# Editing an antibody against a Eucalyptus KH domain

The surface this antibody Fv covers is made of a helix, the strand and loop that follow it, and part of a second helix. It belongs to a KH type-2 domain-containing protein from Eucalyptus, and it mixes small polar side chains with charged and hydrophobic ones.

Target sequence: MARKVVIDLMTEDNTRKAKARTIATSAATDVISTRYVGERGTMLEVIAERIEADTVVGKIRKEAKLRDAKLISVGDQN

Starting antibody: VH: EVQLVQSGAEVKKPGESLKISCKGSGYDFTYSFIGWVRQMPGKGLEWMGIIFYFPLNTRYSPSFQGQVTISADKSITTAYLQWSSLKASDTAMYYCARGVFDAGGTKFDLWGQGTLVTVSS VL: DIVMTQTPLSSPVTLGQPASISCRSSQSLSKYGGNYDLSWLQQRPGQPPRLLIYEASKRASGVPDRFSGSGAGTDFTLKISRVEAEDVGVYYCMQTLQVIPTFGGGTKVEIK

Modelled complex:
């Protein structure tokens, strides 16, 4: 059962968004897709079989320097 | 100069092992990844898998899972494609490509020159 | 897997005339903001693939403006406004929504 994680990066900066997407895609062992969603395009949607959402958010905060990034939701992708 | 350089052409017999390489240069590999693509003689392109450098993490397309090994040595920015036992049906051109994410999407903007692998008895 | 279907299989074109290649995906490639995870590649005879278009409509660096991409949802088009001799080759669409992309079957453009 795939999981869906949504992280608000709290930024519209394209360079930081690209870093965050790379971190999310490479940090989880079985990511299926990543894309930006939401009205302002600041929400990173991650679809993965297994993902440690808090770990990914922590990496994004530290490595992409997005201190305000926060986990919005974690759920099953049906 | 930003480029991907692949190892040279190979002529092998069925059952032999092989490891081919794709060396990147001239760019920051931390936020990029390498994919491997097969093109069988006279056929189209098919993705085999992708490897990220940081941390090292590999993804395979379902058709290639268990058929090849994709690996990398990030200290020399080199990705590898490896067979433990080649088959005649592995005869193909193999390309590597660099992928990057940007906020607008994913692009594969840099391609290696290709490595021709010929497997015949 | 997202299946990508290209038409036509072959496109013989008179020099200087336009060419149009269609690509359909089995799932919507839509993103917020109207951007799509669809690329077009060119492969000239005997050469590696080359990125032409990404995000459905953005030209890659060094790509002439006679190449344009358009489309939305599941339907995408590559156009060459005036075909030149160096445009001979096979063109592939490719979805990049998933981590592992998939290619269309390719369209051969040739001079008649």
């Amino acid at each position: 059962m795939a999981r869906k994680v949504v992280i608000d990066l709290m930024t519209e900066d394209n360079t930081r968004k690209a870093k965050a997407r790379t971190i999310a895609t490479s940090a989880a062992t079985d990511v299926i897709s990543t894309r930006y969603v939401g009205e302002r395009g600041t929400m990173l949607e991650v679809i993965a079989e297994r993902i440690e959402a808090d770990t990914v958010v922590g990496k994004i905060r530290k490595e992409a320097k997005l201190r305000d990034a926060k986990l919005i939701s974690v759920g099953d992708q049906n | 100069e930003v480029q991907l350089v692949q190892s040279g052409a190979e002529v092998k017999k069925p059952g032999e092992s092989l490891k081919i390489s794709c060396k990147g240069s001239g760019y920051d590999f931390t936020y990029s990844f390498i994919g491997w693509v097969r093109q069988m003689p006279g056929k189209g392109l098919e993705w085999m898998g992708i490897i990220f450098y940081f941390p090292l993490n590999t993804r395979y397309s379902p058709s290639f899972q268990g058929q090849v090994t994709i690996s990398a040595d990030k200290s020399i920015t080199t990705a590898y494609l490896q067979w433990s036992s080649l088959k005649a049906s592995d005869t193909a051109m193999y390309y590597c490509a660099r992928g990057v994410f940007d906020a607008g999407g994913t692009k594969f903007d840099l391609w290696g020159q290709g490595t021709l692998v010929t497997v015949s008895s | 897997d997202i299946v990508m279907t290209q038409t036509p299989l072959s496109s013989p074109v008179t020099l200087g005339q336009p060419a149009s290649i269609s690509c359909r995906s089995s799932q919507s490639l839509s993103k917020y903001g109207g951007n799509y995870d669809l690329s077009w590649l060119q492969q000239r005879p005997g050469q590696p693939p080359r990125l032409l278009i990404y995000e459905a409509s953005k030209r890659a660096s060094g790509v002439p403006d006679r190449f344009s991409g358009s489309g939305a949802g599941t339907d995408f088009t590559l156009k060459i406004s005036r075909v030149e001799a160096e445009d001979v080759g096979v063109y592939y669409c490719m979805q990049t929504l998933q981590v592992i992309p998939t290619f269309g079957g390719g369209t051969k453009v040739e001079i008649k």

Every structure and outcome here is computed, and none is measured. Numbering runs sequentially along each chain, without an antibody scheme. Antibody residues are labelled heavy or light, and all others belong to the target. Each candidate is made from the best design so far, the incumbent, and compared with it.

1. Provided heavy F101E + light Y32S are present, the antibody's hold is predicted to loosen. In the incumbent, heavy F101 in CDR-H3 lies against R21, T22 and T25 on the first helix, while light Y32 touches V37. The candidate cannot be placed reliably on the target, so its contacts are unknown. Losing aromatic packing is a plausible cause, though neither edit can be singled out. Both are dropped.

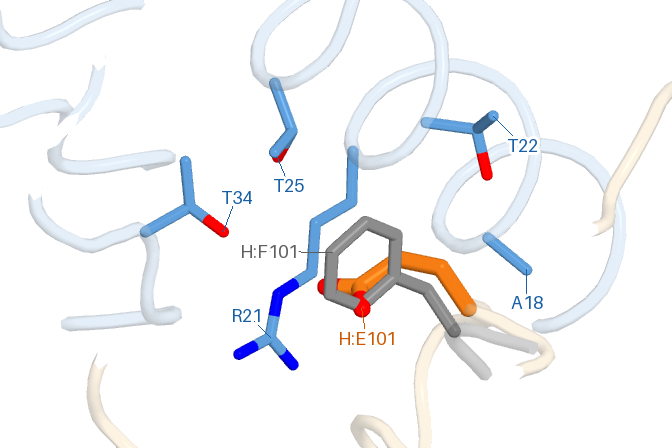
Heavy F101E laid onto the earlier pose, with the old side chain gray, the new one orange, and target residues including R21, T22 and T25 blue. Throughout, dashed lines are the polar contacts of just the one model drawn; the description keeps to bonds found in a majority of the models.

2. If light Y32L is applied, predicted binding stays about flat. This CDR-L1 position trades a contact with V37 for one with G38, and heavy R59 loses hydrogen bonds to the backbone of T25 and A28. Leucine seems an adequate substitute for the ring in this setting, but it offers no clear gain, and the tyrosine stays.

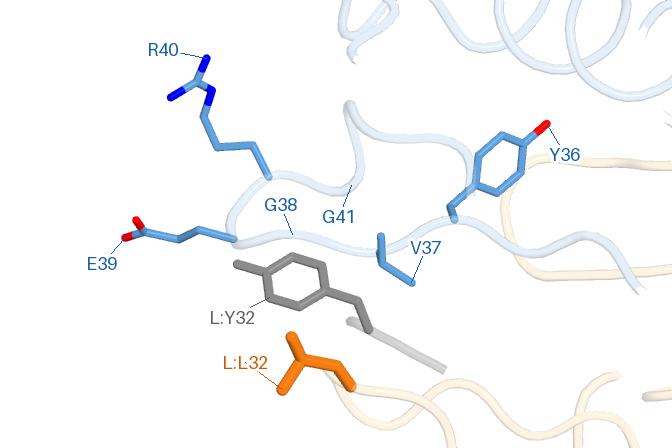
Light Y32L beside the target stretch from Y36 to G41.

3. Following heavy P55Y, the target is expected to be bound far better than by the incumbent. The proline in CDR-H2 touches only S26. Tyrosine keeps that contact and extends to A27 and to K59 on the second helix. Heavy N57 also settles against S26, although heavy F54 loses its backbone hydrogen bond there. The ring probably helps by spanning the two helices, since the hydrocarbon stem of a lysine makes a good partner for an aromatic face. This candidate becomes the incumbent.

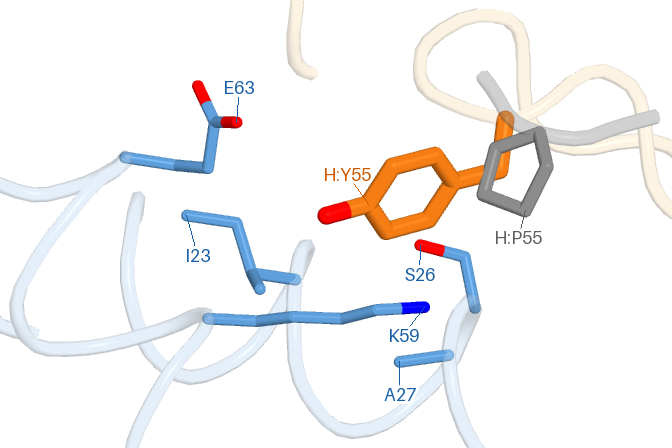
Heavy P55Y with target S26, A27, K59 and E63.

4. The light V99I candidate's modelled grip is looser than before. The valine in CDR-L3 rests on V31 and I32 and makes a backbone-to-backbone hydrogen bond with I32. Isoleucine keeps that bond and the V31 contact, but packs against T25 and S33 in place of I32. With the backbones tied together, even one extra carbon may be awkward to fit. Valine is kept.

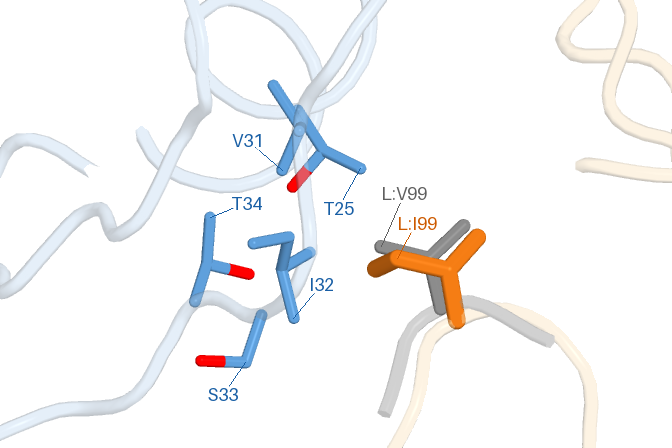
Light V99I with target T25, V31, I32 and S33.

5. The predicted consequence of heavy D102L is strengthened binding. The aspartate in CDR-H3 only grazes Y36, whereas the leucine's backbone hydrogen-bonds to R21. Heavy N57 gains a bond to S26, and heavy R59 trades its bonds to the T25 and A28 backbone for one to the V31 backbone and packing against D30. Leucine's side chain cannot form hydrogen bonds, so the benefit may come from how the loop sits once the charge is gone. The edit is carried forward.

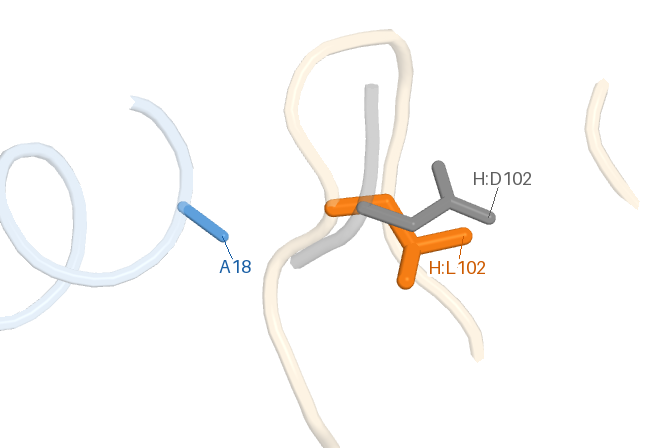
Heavy D102L near target A18.

6. With heavy F101I present, the antibody's hold is expected to slacken. Isoleucine meets R21, T22 and T25, as phenylalanine does. However, heavy Y31 and heavy F54 both lose touch with I23, and heavy N57 loses a hydrogen bond to S26. A smaller, branched side chain may seat the helix differently from a flat ring, with effects that spread to neighbouring loops. The incumbent stands.

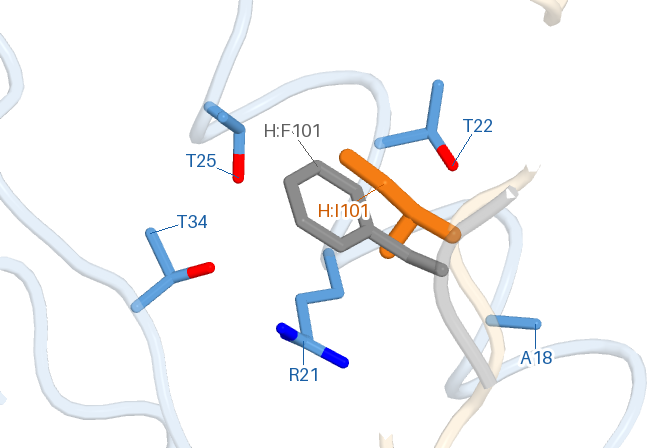
Heavy F101I with target A18, R21, T22 and T25.

7. If heavy F54W is applied, computed binding goes down sharply. Tryptophan retains the phenylalanine's packing against I23 and E63, and both it and heavy Y55 gain hydrogen bonds to E63, while heavy N57 loses one to S26. These contacts do not explain so large a drop. The bigger ring may strain the fit, and bonds to an exposed glutamate often add little because water already satisfies it. The edit is dropped.

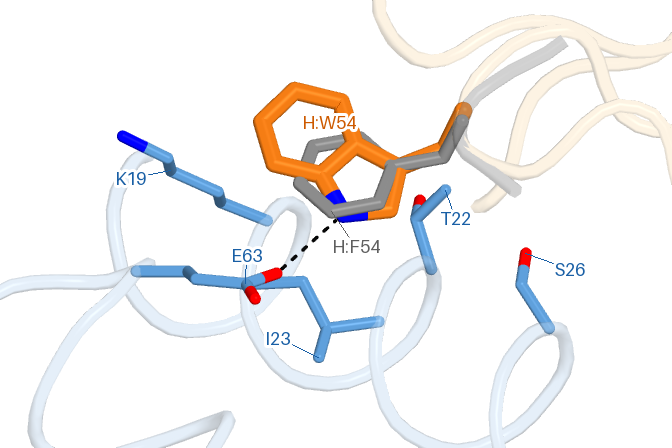
Heavy F54W with target T22, I23, S26 and E63.

8. Following heavy F101S, the target is predicted to be bound far worse than by the incumbent. Packing across R21, T22 and T25 gives way to glancing contact with A18 and T22. Heavy R59 picks up contacts with A28 and T29, and heavy N57 again loses a bond to S26. Serine costs more than isoleucine, which suggests that this position depends on broad nonpolar coverage of the helix. Phenylalanine stays.

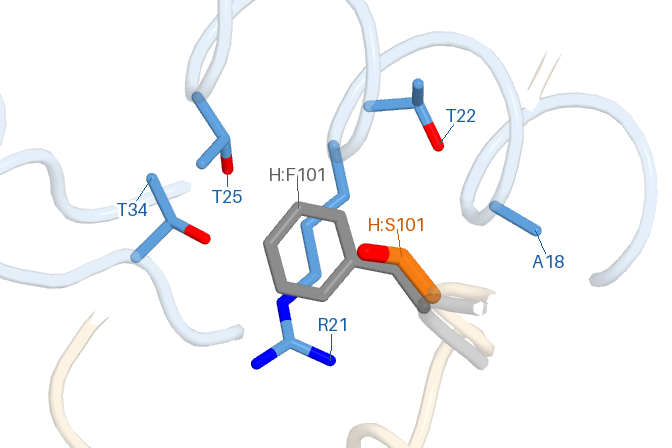
Heavy F101S with target A18, R21, T22 and T25.

9. The light Q98R candidate's predicted grip is scarcely tighter or looser than before. The glutamine in CDR-L3 brushes I32 and S33, and arginine lies more firmly against I32. Its long stem can pack there, but its charge finds no evident partner, which may limit the benefit. The incumbent is unchanged.

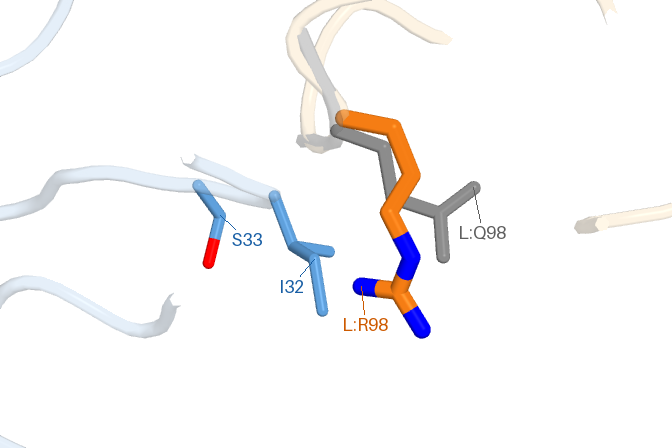
Light Q98R with target I32 and S33.

10. The expected consequence of light N35A is roughly preserved binding. Neither asparagine nor alanine makes a lasting contact with the target from this CDR-L1 position, so trimming the amide probably takes nothing from the interface. The edit is not adopted.

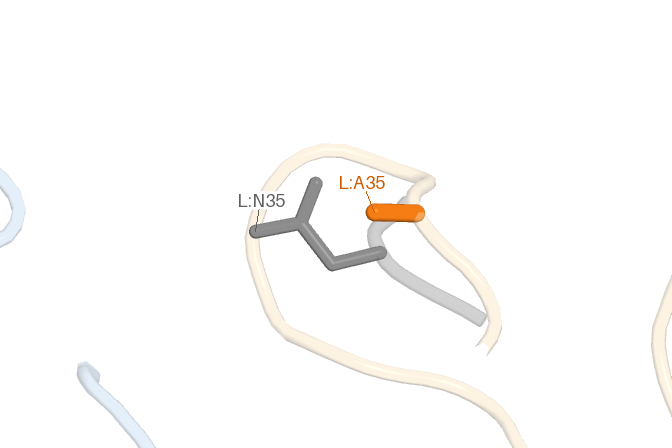
Light N35A, with no target residue close enough to be drawn.

11. Provided heavy A103L + light V99A are present, the modelled hold loosens greatly. In the incumbent, heavy A103 sits against N14 and K17, while light V99 touches T25, V31 and I32. No dependable pose emerges for the candidate. Leucine could crowd the helix and alanine could leave a gap beside the strand, but their effects cannot be separated. Neither is kept.

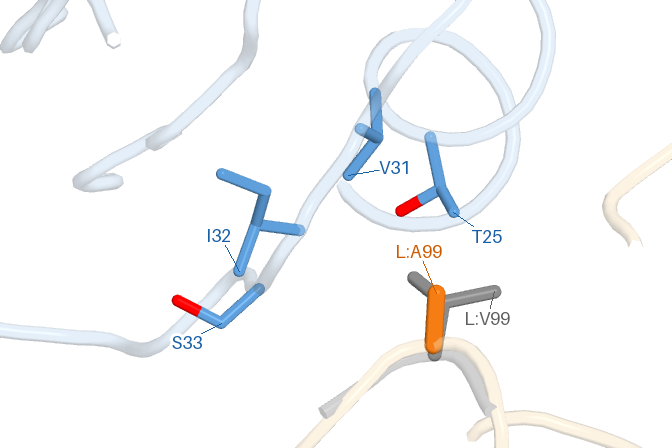
Light V99A with target T25, V31, I32 and S33.

12. If heavy A103F is applied, predicted binding falls steeply. The ring touches N14 and K17, the same partners as the alanine, and heavy N57 loses a hydrogen bond to S26. That is little visible change for such a loss. One reading is that a methyl group already fills the space, so a ring pushes CDR-H3 out of its preferred seat. Alanine remains.

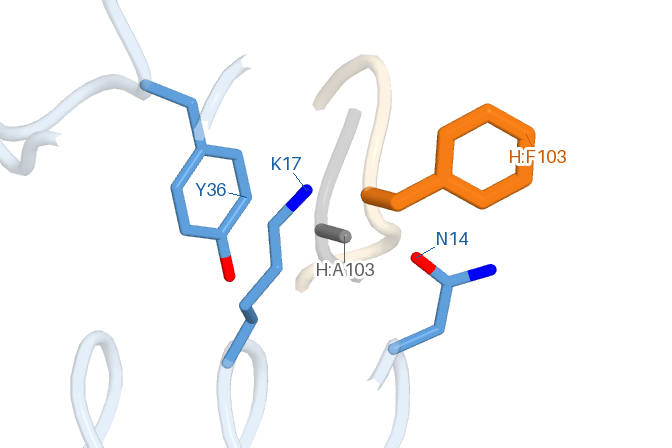
Heavy A103F with target N14, K17 and Y36.

13. Following light K31Q + light Q98Y, the target is predicted to be bound better than by the incumbent. Light K31 hardly reaches R35, which shares its positive charge. Glutamine packs against R35 and hydrogen-bonds to the backbone of T34 and Y36, while light Y98 turns a faint contact with I32 into firm packing. Nearby, light S30 gains a backbone hydrogen bond to R35, and light Y32 moves from V37 to Y36. Relief of repulsion, new bonds and better cover for I32 could all contribute, so neither edit takes sole credit. Both enter the new incumbent.

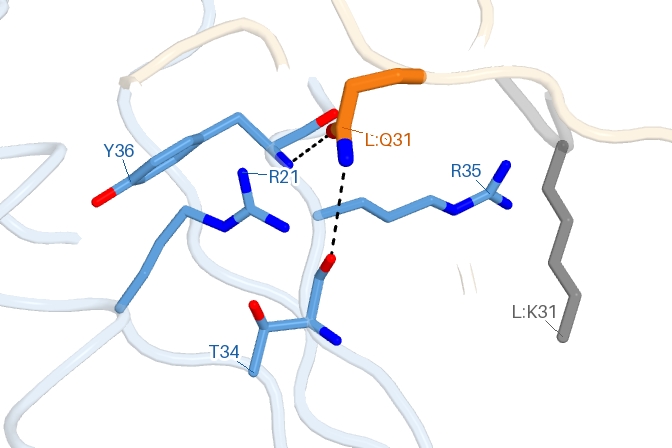
Light K31Q, with the old antibody laid onto the new pose, beside target T34, R35 and Y36.

14. The heavy Y55R + heavy A103R candidate's computed grip is far looser than before. Heavy R55 still touches S26 and forms a salt bridge with E63, but it gives up the tyrosine's backbone bond to S26 and its packing against A27 and K59. It also brings a positive charge close to that lysine. Heavy R103 keeps N14 and loses K17. Despite some gains elsewhere, heavy Y31, heavy F52 and heavy F101 each lose a contact with the first helix. Bulky cations probably suit these lysine-bearing patches poorly, though either edit could dominate. Both are dropped.

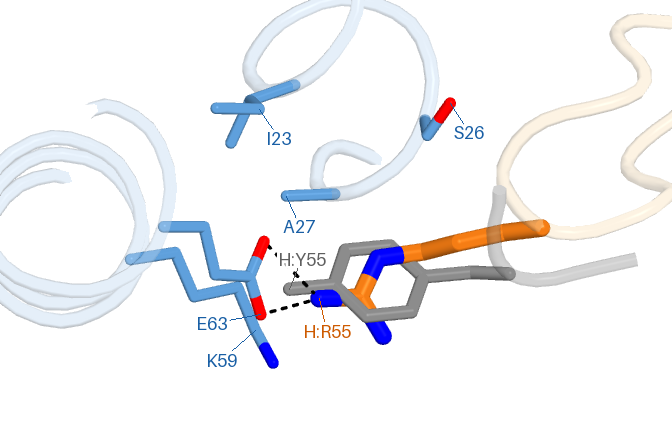
Heavy Y55R with target S26, A27, K59 and E63.

15. The modelled consequence of heavy F54I is largely preserved binding. Where phenylalanine rests against I23 and E63, isoleucine only skims T22, I23 and S26. Hydrogen bonds involving backbone are also lost at heavy Y55, heavy N57 and light S30, and the contacts do not explain why this costs so little. Taken with the tryptophan result, it suggests that the position tolerates shrinking better than growing. The incumbent stays.

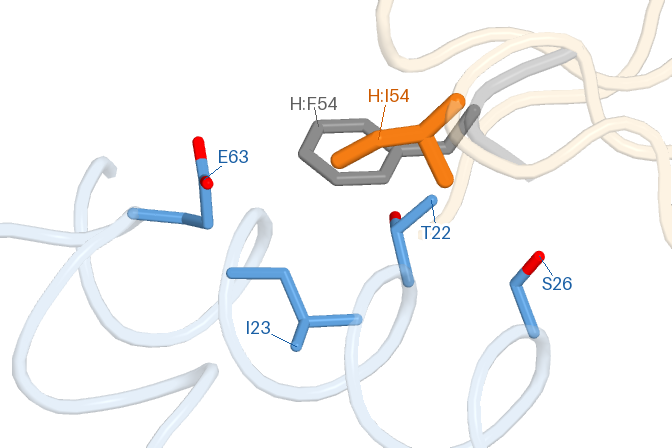
Heavy F54I with target T22, I23, S26 and E63.

The best design overall carries heavy P55Y + heavy D102L + light K31Q + light Q98Y. It is predicted to bind far better than the starting antibody, and its interface is modelled with confidence.

Final antibody: VH: EVQLVQSGAEVKKPGESLKISCKGSGYDFTYSFIGWVRQMPGKGLEWMGIIFYFYLNTRYSPSFQGQVTISADKSITTAYLQWSSLKASDTAMYYCARGVFLAGGTKFDLWGQGTLVTVSS VL: DIVMTQTPLSSPVTLGQPASISCRSSQSLSQYGGNYDLSWLQQRPGQPPRLLIYEASKRASGVPDRFSGSGAGTDFTLKISRVEAEDVGVYYCMQTLYVIPTFGGGTKVEIK

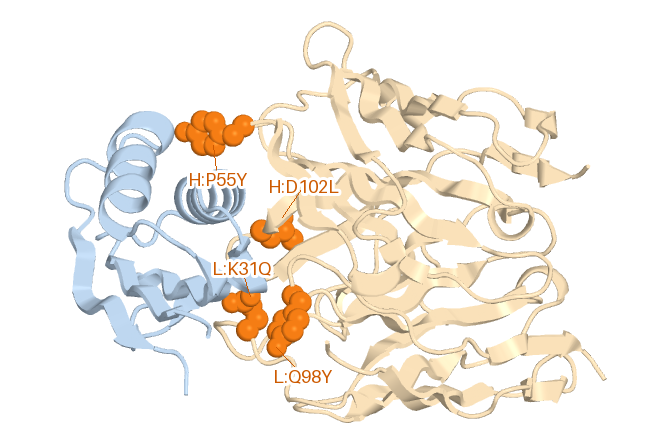
The final complex, with the target pale blue, the antibody pale orange, and side chains that differ from the start as orange spheres.

On the helices, the predictions favor aromatic rings in specific places: phenylalanine at heavy 101 across R21, T22 and T25, and tyrosine at heavy 55 reaching from S26 to K59. Heavy N57 and heavy R59 support them with hydrogen bonds to the target's backbone, though neither is varied here. In CDR-H3, leucine is preferred to aspartate at heavy 102, and a small alanine suits heavy 103.

Along the strand, they favor valine at light 99, where the backbone pairs with I32, and the combination of a neutral hydrogen-bonding glutamine at light 31 with tyrosine at light 98. They argue against removing the ring at heavy 101, adding bulk at heavy 54, heavy 103 or light 99, and placing arginines together at heavy 55 and heavy 103. In these models, a new hydrogen bond or salt bridge to E63 is no assurance of a gain, and matching each side chain's size and shape to its patch appears to matter more.